Changes to a minibinder against a VRR-NUC domain-containing protein

The target is a VRR-NUC domain-containing protein from Bacillota, or possibly one domain of it: MKAPSESAEQIELFRWAGYSRGKYPELELMHHIPNGGKRSEIEAARFKREGVLAGVSDIFLPVARGKYHGLYIEMKAQKGKVSDHQKWWIEEVTKQGYLAEVCYGWEMAKDVIVNYLEVTL

The starting minibinder is: QSARDFASPEEELAYASARNRRIVSAALGEPEDVSDEELLRLLEEVARETGSRFLRAQAERFRELLQ

Backbone model:
Amino acid sequence: MKAPSESAEQIELFRWAGYSRGKYPELELMHHIPNGGKRSEIEAARFKREGVLAGVSDIFLPVARGKYHGLYIEMKAQKGKVSDHQKWWIEEVTKQGYLAEVCYGWEMAKDVIVNYLEVTL
Amino acid sequence: QSARDFASPEEELAYASARNRRIVSAALGEPEDVSDEELLRLLEEVARETGSRFLRAQAERFRELLQ
Repeated sequence: MKAPSESAEQIELFRWAGYSRGKYPELELMHHIPNGGKRSEIEAARFKREGVLAGVSDIFLPVARGKYHGLYIEMKAQKGKVSDHQKWWIEEVTKQGYLAEVCYGWEMAKDVIVNYLEVTL
Repeated sequence: QSARDFASPEEELAYASARNRRIVSAALGEPEDVSDEELLRLLEEVARETGSRFLRAQAERFRELLQ
């Protein structure tokens, strides 16, 4: 049995978010930042000029809680590695007052999101 | 589930152990049959490697429950 891909984990998370919006209306604001994927050299150059930035987390919840301005989530599949670009992004947004978490699978991401929304850190 | 949802520390420990095993297995590929004490050490390792505030808090609570 193969472990789910990062894409599959992300799809499951947003499925959960969709039917959980009654309990957590703030999830309406959560969205995927489409910063990855295969591209031709011409497309990659154009996206770079349009402002695509390496390392930006996959998911953003722009909801303030406690001292944090919002929550970034970097989704990882099983044994996924955090790249140097991703480490840089996480460090920089943390300096700016965001919480950024690396999550191994959608269930961990769900727990992180619920904790964030229910417990002001 | 929060700590306030559990009828006893024993119930919370069982829930936390299962959750932490899934996280560690996903992060490191470790077998799920490690002891709870070994699981705590591995969870602390993942927390340090990622800088995760969430995992640090989970590890602190797990340590309390194991006492």

All structures and binding effects described here come from prediction rather than measurement.

The first variant, F54Q, is predicted to impair binding. In the starting baseline, F54 on the binder's third helix lies against the target's M108, D111, V112 and N115, while its backbone hydrogen-bonds to the target's E101. With glutamine, the model finds no reliable placement for the binder. A flexible amide is probably a poor substitute for a ring on this partly hydrophobic patch.

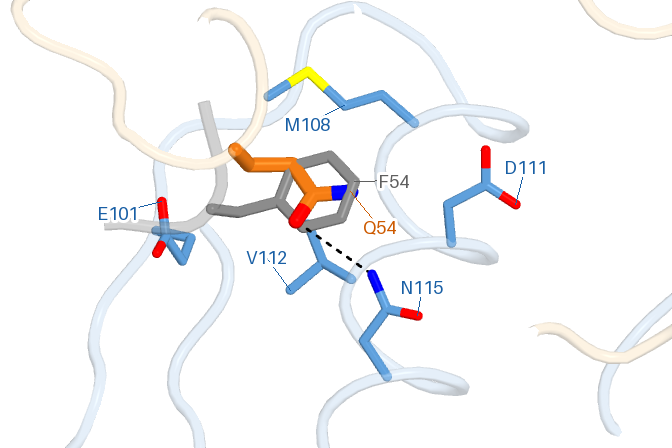
F54Q is shown with the old side chain in gray, the new one in orange, and target residues E101, M108, D111, V112 and N115 in blue. These views use one predicted model apiece and draw its polar contacts as dashes; the description keeps to bonds found in a majority of the models.

R22A with A27G ranks far lower than the baseline. Both sit on the binder's first helix, where R22 forms a salt bridge with target E107 and A27 rests on target Y104. The changes remove a charge and a methyl group, and glycine may also loosen the helix. The variant's position is uncertain, and either change could be responsible.

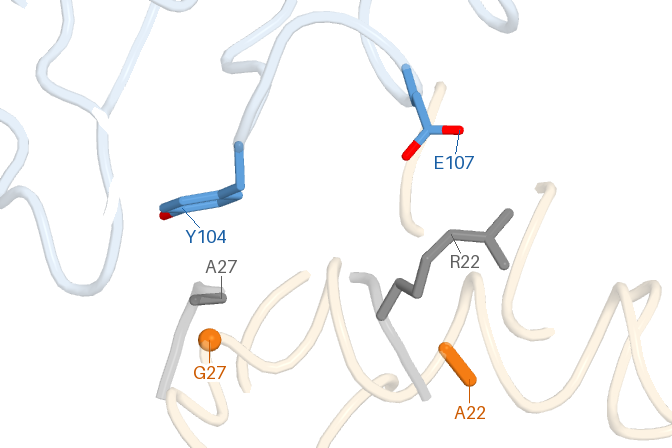
R22A and A27G appear near target Y104 and E107, with the variant laid onto the earlier design's pose.

R53V is predicted to stabilize the complex greatly. The arginine, at the start of the third helix, hydrogen-bonds to target Y68, leans on L99 and makes a backbone hydrogen bond to E101. Valine gives up the Y68 bond and keeps the rest. A compact hydrophobic group plausibly covers L99 at less cost than a long, charged chain that must be held still. This variant becomes the baseline.

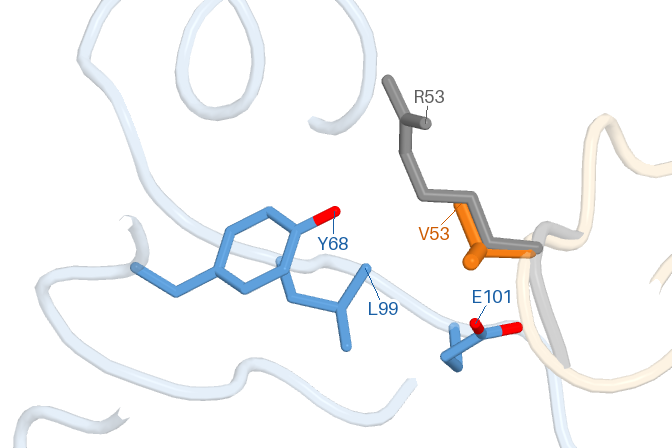
R53V is shown with target Y68, L99 and E101.

For I23K, the predicted effect is strongly negative. The isoleucine reaches from the first helix to target M108, and with lysine there is no dependable model of the complex. Burying a charge against methionine is the likely problem.

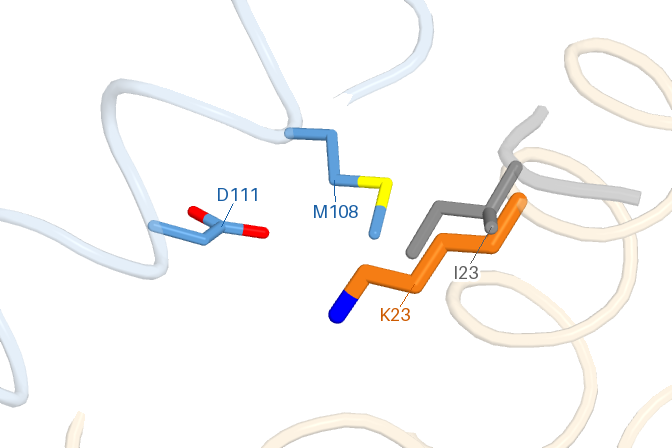
I23K is shown beside target M108 and D111.

Q1M together with V53P is predicted to bind worse. The binder's N-terminal residue merely shifts from grazing target V114 to grazing E118. Proline at 53 still meets target L99, but the backbone hydrogen bond to E101 disappears, as expected for a residue without an amide hydrogen. That loss is the likelier cause, though the changes are not separated.

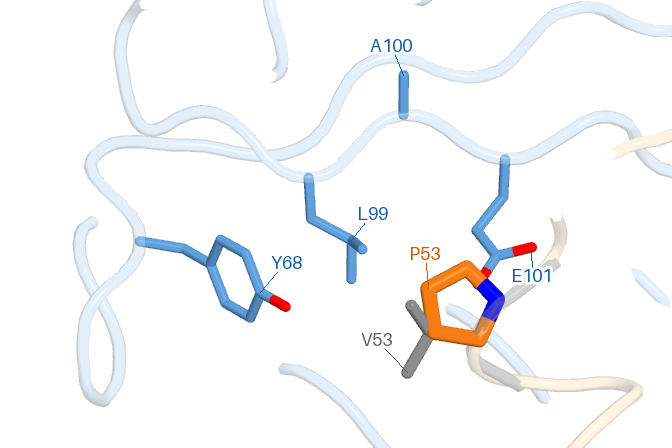
V53P is shown with target Y68, L99, A100 and E101.

Combining Q1N and L55V is predicted to destabilize the complex severely. Residue 1 again makes only a glancing contact, with target E118 in place of V114. On the third helix, L55 sits against target M108, which valine hardly reaches, and the binder's T50 also loses contact with target V102. Valine's branching close to the backbone may disturb the helix, but its share of the outcome is unknown.

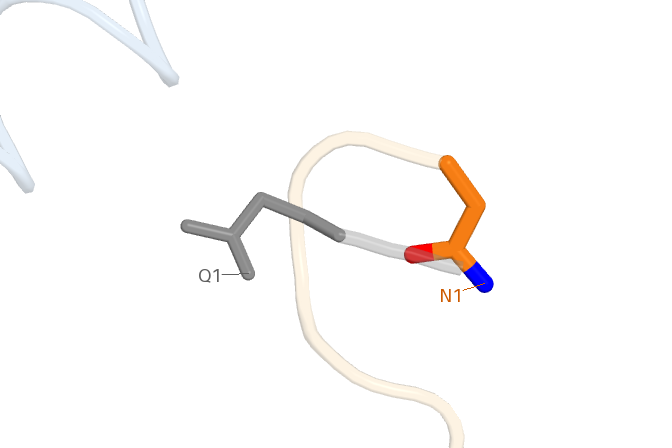
Q1N is shown with the old binder laid onto the new pose and no target residue near enough to draw.

The variant carrying R19H, I23V, S25D and T50R ranks much lower. In the baseline, R19 brushes target D111, I23 covers M108, the backbone of S25 hydrogen-bonds to Q78, and T50 on the second helix fits against V102 and Y104. No trustworthy arrangement emerges for the variant. A bulky, charged arginine could be awkward in the threonine's place, but the cause cannot be assigned.

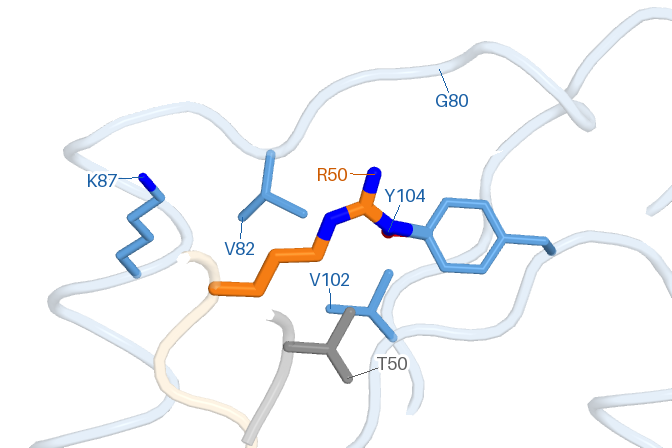
T50R is shown among target G80, V82, K87, V102 and Y104.

A26D with V53T is predicted to impair binding substantially. Aspartate at 26, on the first helix, keeps the backbone hydrogen bond to target K79 but loses alanine's contact with Y104. Threonine at 53 likewise keeps its backbone bond to target E101 but leaves L99. The binder's F54 picks up contact with target M108, which evidently does not compensate. Both changes put polar groups where nonpolar ones sat, suggesting that the backbone bonds alone are not enough.

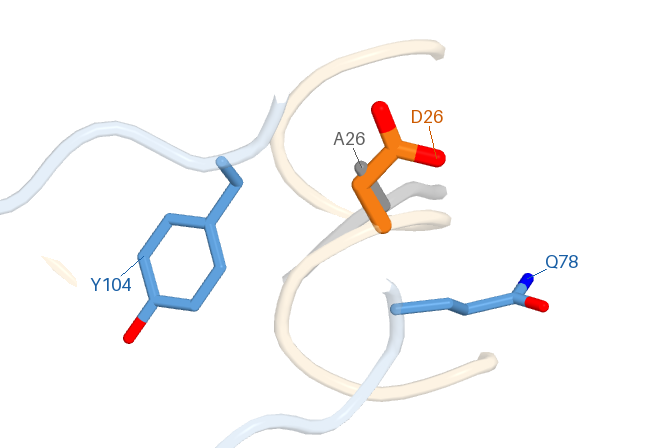
A26D is shown next to target Q78 and Y104.

Q1N, A27E, G29A and F54T together have a large negative predicted effect. Q1 only skims target V114, and the loop residue G29 only skims Q78 and K79. More suspect are the charge replacing A27 against target Y104 and the removal of the F54 ring from D111, V112 and N115. The model cannot place this variant with confidence, so these remain inferences.

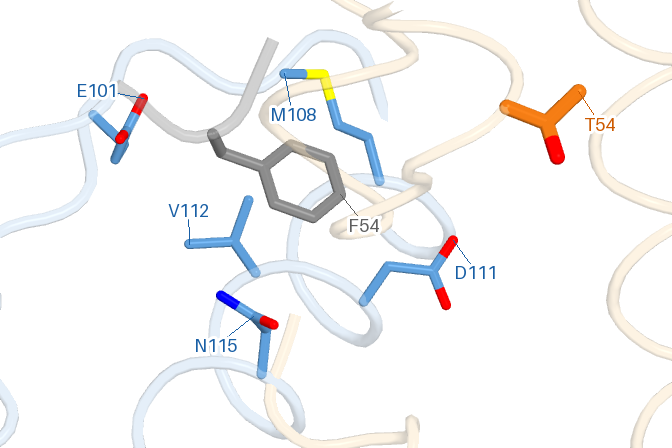
F54T appears with target E101, M108, D111, V112 and N115, the variant laid onto the earlier design's pose.

S2N leaves predicted binding essentially unchanged. Neither serine nor asparagine in this N-terminal loop holds a lasting contact with the target, and the baseline keeps serine.

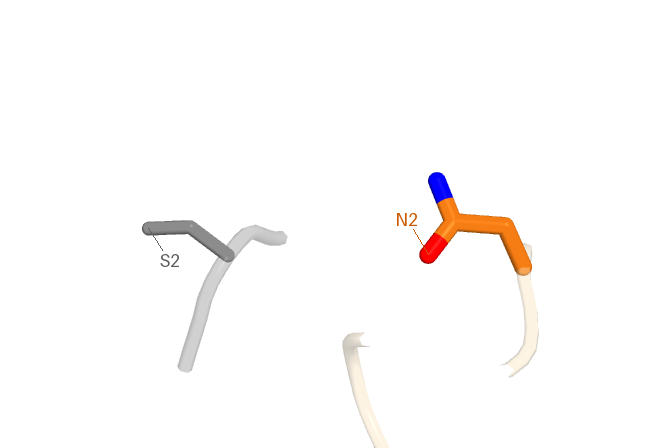
S2N is shown with the old binder laid onto the new pose and no target residue within drawing distance.

E30D ranks about level with the baseline. The glutamate, in the loop after the first helix, has no persistent target contact, and aspartate keeps the charge while just brushing target Q78. The change is not retained.

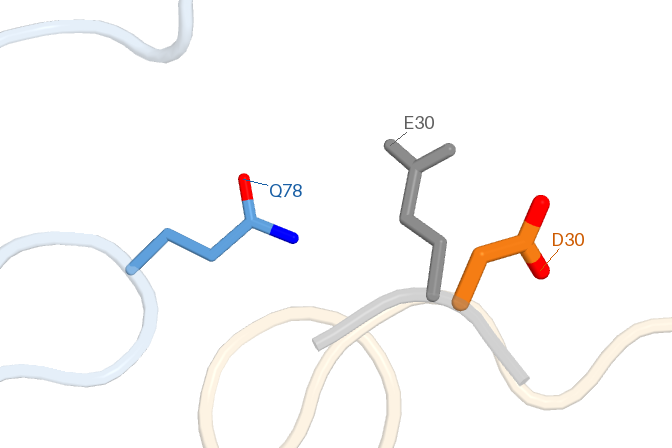
E30D is shown near target Q78.

With F54N, the binder is predicted to bind far worse. The ring that lay across target D111, V112 and N115 gives way to a short amide, and no convincing complex results. As with glutamine, the missing hydrophobic surface is the probable reason.

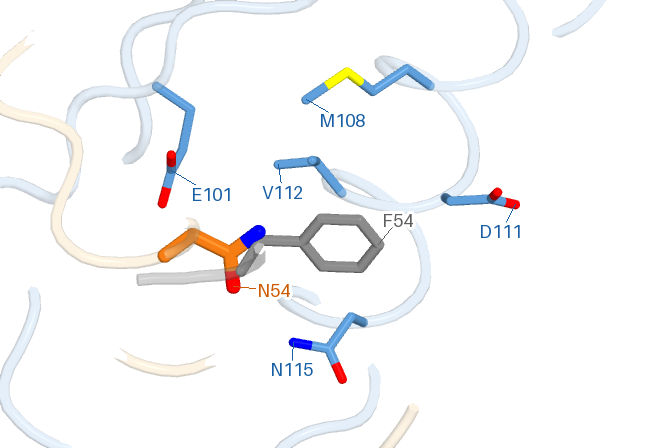
F54N is shown with target E101, M108, D111, V112 and N115.

A26T plus V46I is predicted to improve binding. Threonine at 26 preserves the backbone bond to target K79 and the contact with Y104, and adds contact with A77. On the second helix, V46 scarcely reaches target Y104, whereas the longer isoleucine settles against it. The binder's F54 also gains target M108 and loses N115. A snugger fit around the tyrosine is a reasonable explanation, though neither change is tested alone. Both enter the baseline.

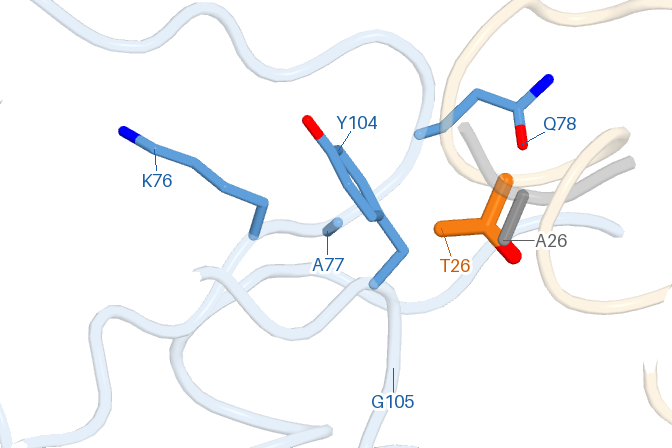
A26T is shown with target K76, A77, Q78, Y104 and G105.

A14E has no appreciable predicted effect. This first-helix position makes no sustained contact with the target as either residue, so the added charge presumably faces solvent. Alanine stays.

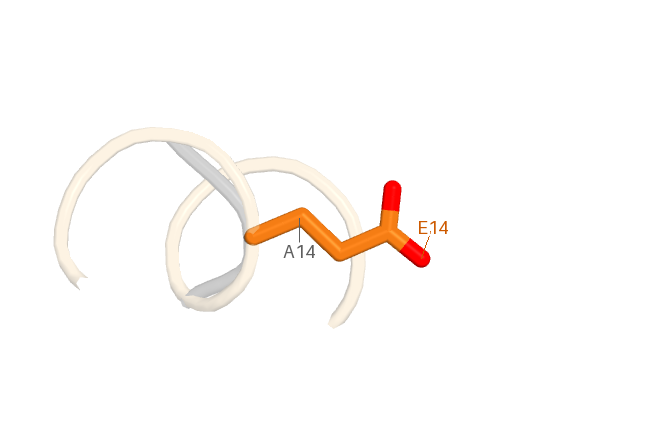
A14E is shown with no target residue close enough to draw.

The combination of Q1A, R4M, I23A and F54W ranks far lower. Residue 1 trades a faint contact with target D111 for one with E118. Methionine at 4 forfeits the arginine's salt bridge to target E118, and alanine at 23 only grazes Y104 and M108, where isoleucine sat firmly on M108. Tryptophan keeps the phenylalanine's contacts and adds target N115. The losses at 4 and 23 could account for the result, so tryptophan itself is hard to judge.

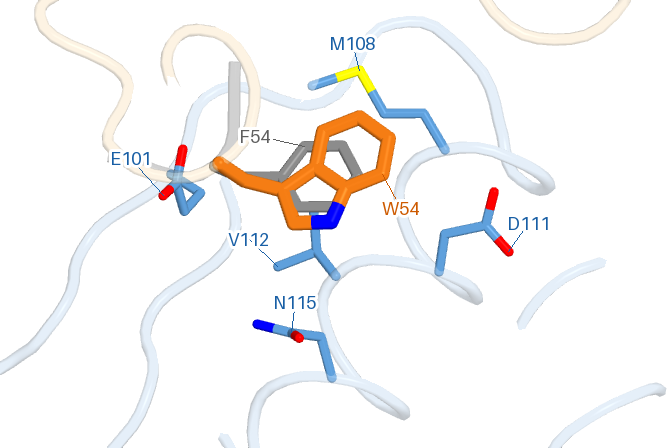
F54W is shown against target E101, M108, D111, V112 and N115.

A3P, R19A, L42A and L55A together are predicted to stabilize the complex. A3 has no regular partner, but proline nestles against target N115 and T120. New hydrogen bonds join the binder's Q1 backbone to target D111, S2 to E118, and Y15 to K110. Residue 19 still only brushes target D111, residue 42 on the second helix stays clear of the target, and residue 55 gives up M108. Proline may stiffen the N-terminal loop in a useful shape, although no change is isolated. Losing the L55 contact is tolerable here, so that loss alone may not explain the earlier L55V variant. All four changes join the baseline.

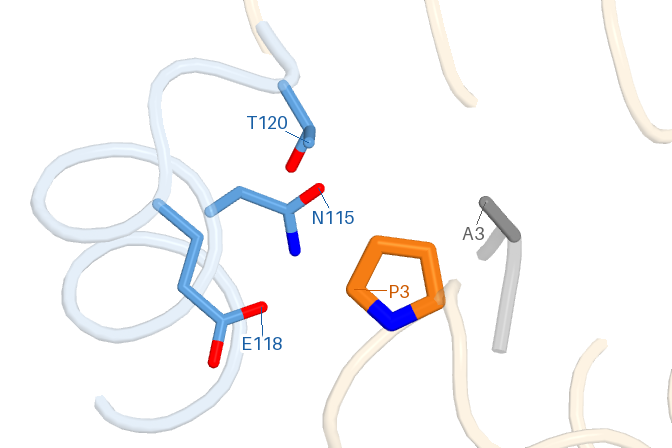
A3P is shown with target N115, E118 and T120.

Pairing A27V with F54Y is predicted to destabilize the complex markedly. Valine, like alanine, touches target Y104. Tyrosine keeps the backbone bond to target E101 and the contacts with M108, D111, V112 and L121, adding packing against E101 and N115. The binder's D5 also gains a salt bridge to target K23. On the second helix, however, I46 loses target Y104, and T50 loses both V102 and Y104. Extra bulk at either changed position may lever that helix away.

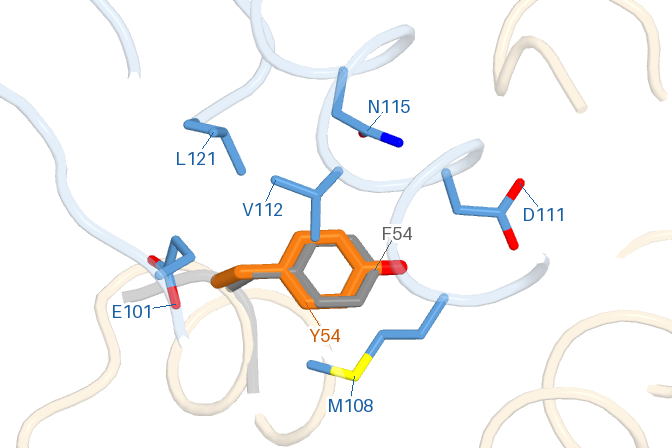
F54Y is shown with target E101, M108, D111, V112, N115 and L121.

The best design ranks far above the start and has a confidently predicted interface. It carries A3P, R19A, A26T, L42A, V46I, R53V and L55A: QSPRDFASPEEELAYASAANRRIVSTALGEPEDVSDEELLRALEEIARETGSVFARAQAERFRELLQ

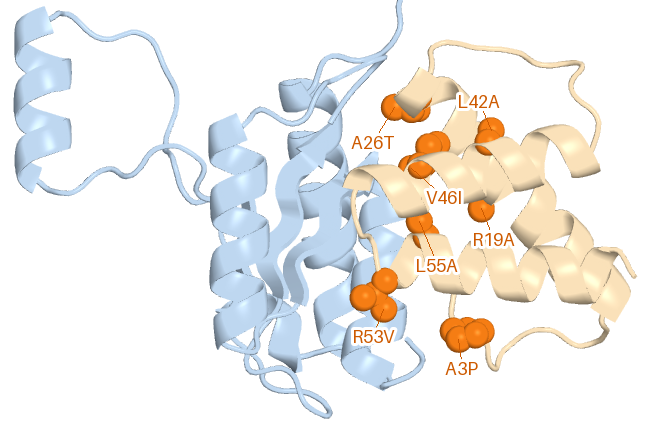
The final complex has the target in pale blue, the binder in pale orange, and side chains that differ from the start as orange spheres.

The predictions favor a binder that covers this target's hydrophobic surface with well-sized side chains. Phenylalanine at 54 lies over target M108, V112 and L121, isoleucine at 23 meets M108, and valine at 53 meets L99. T26, A27, I46 and T50 gather around target Y104, with small residues favored at 26 and 27. Backbone hydrogen bonds from 53 and 54 to target E101, and from 26 to K79, complete this core. Around it, the binder's R22 pairs with target E107, R4 with E118, S52 with E101, and Y15 with K110 and D111, while P3 rests on N115 and T120.

The clearest things the predictions disfavor are small polar or amide side chains at 54, lysine at 23, and arginine in place of valine at 53. Combined changes also argue against proline at 53, acids at 26 or 27, and added bulk that pulls the second helix off target Y104. The changes tried at binder positions 2, 14 and 30 make little predicted difference.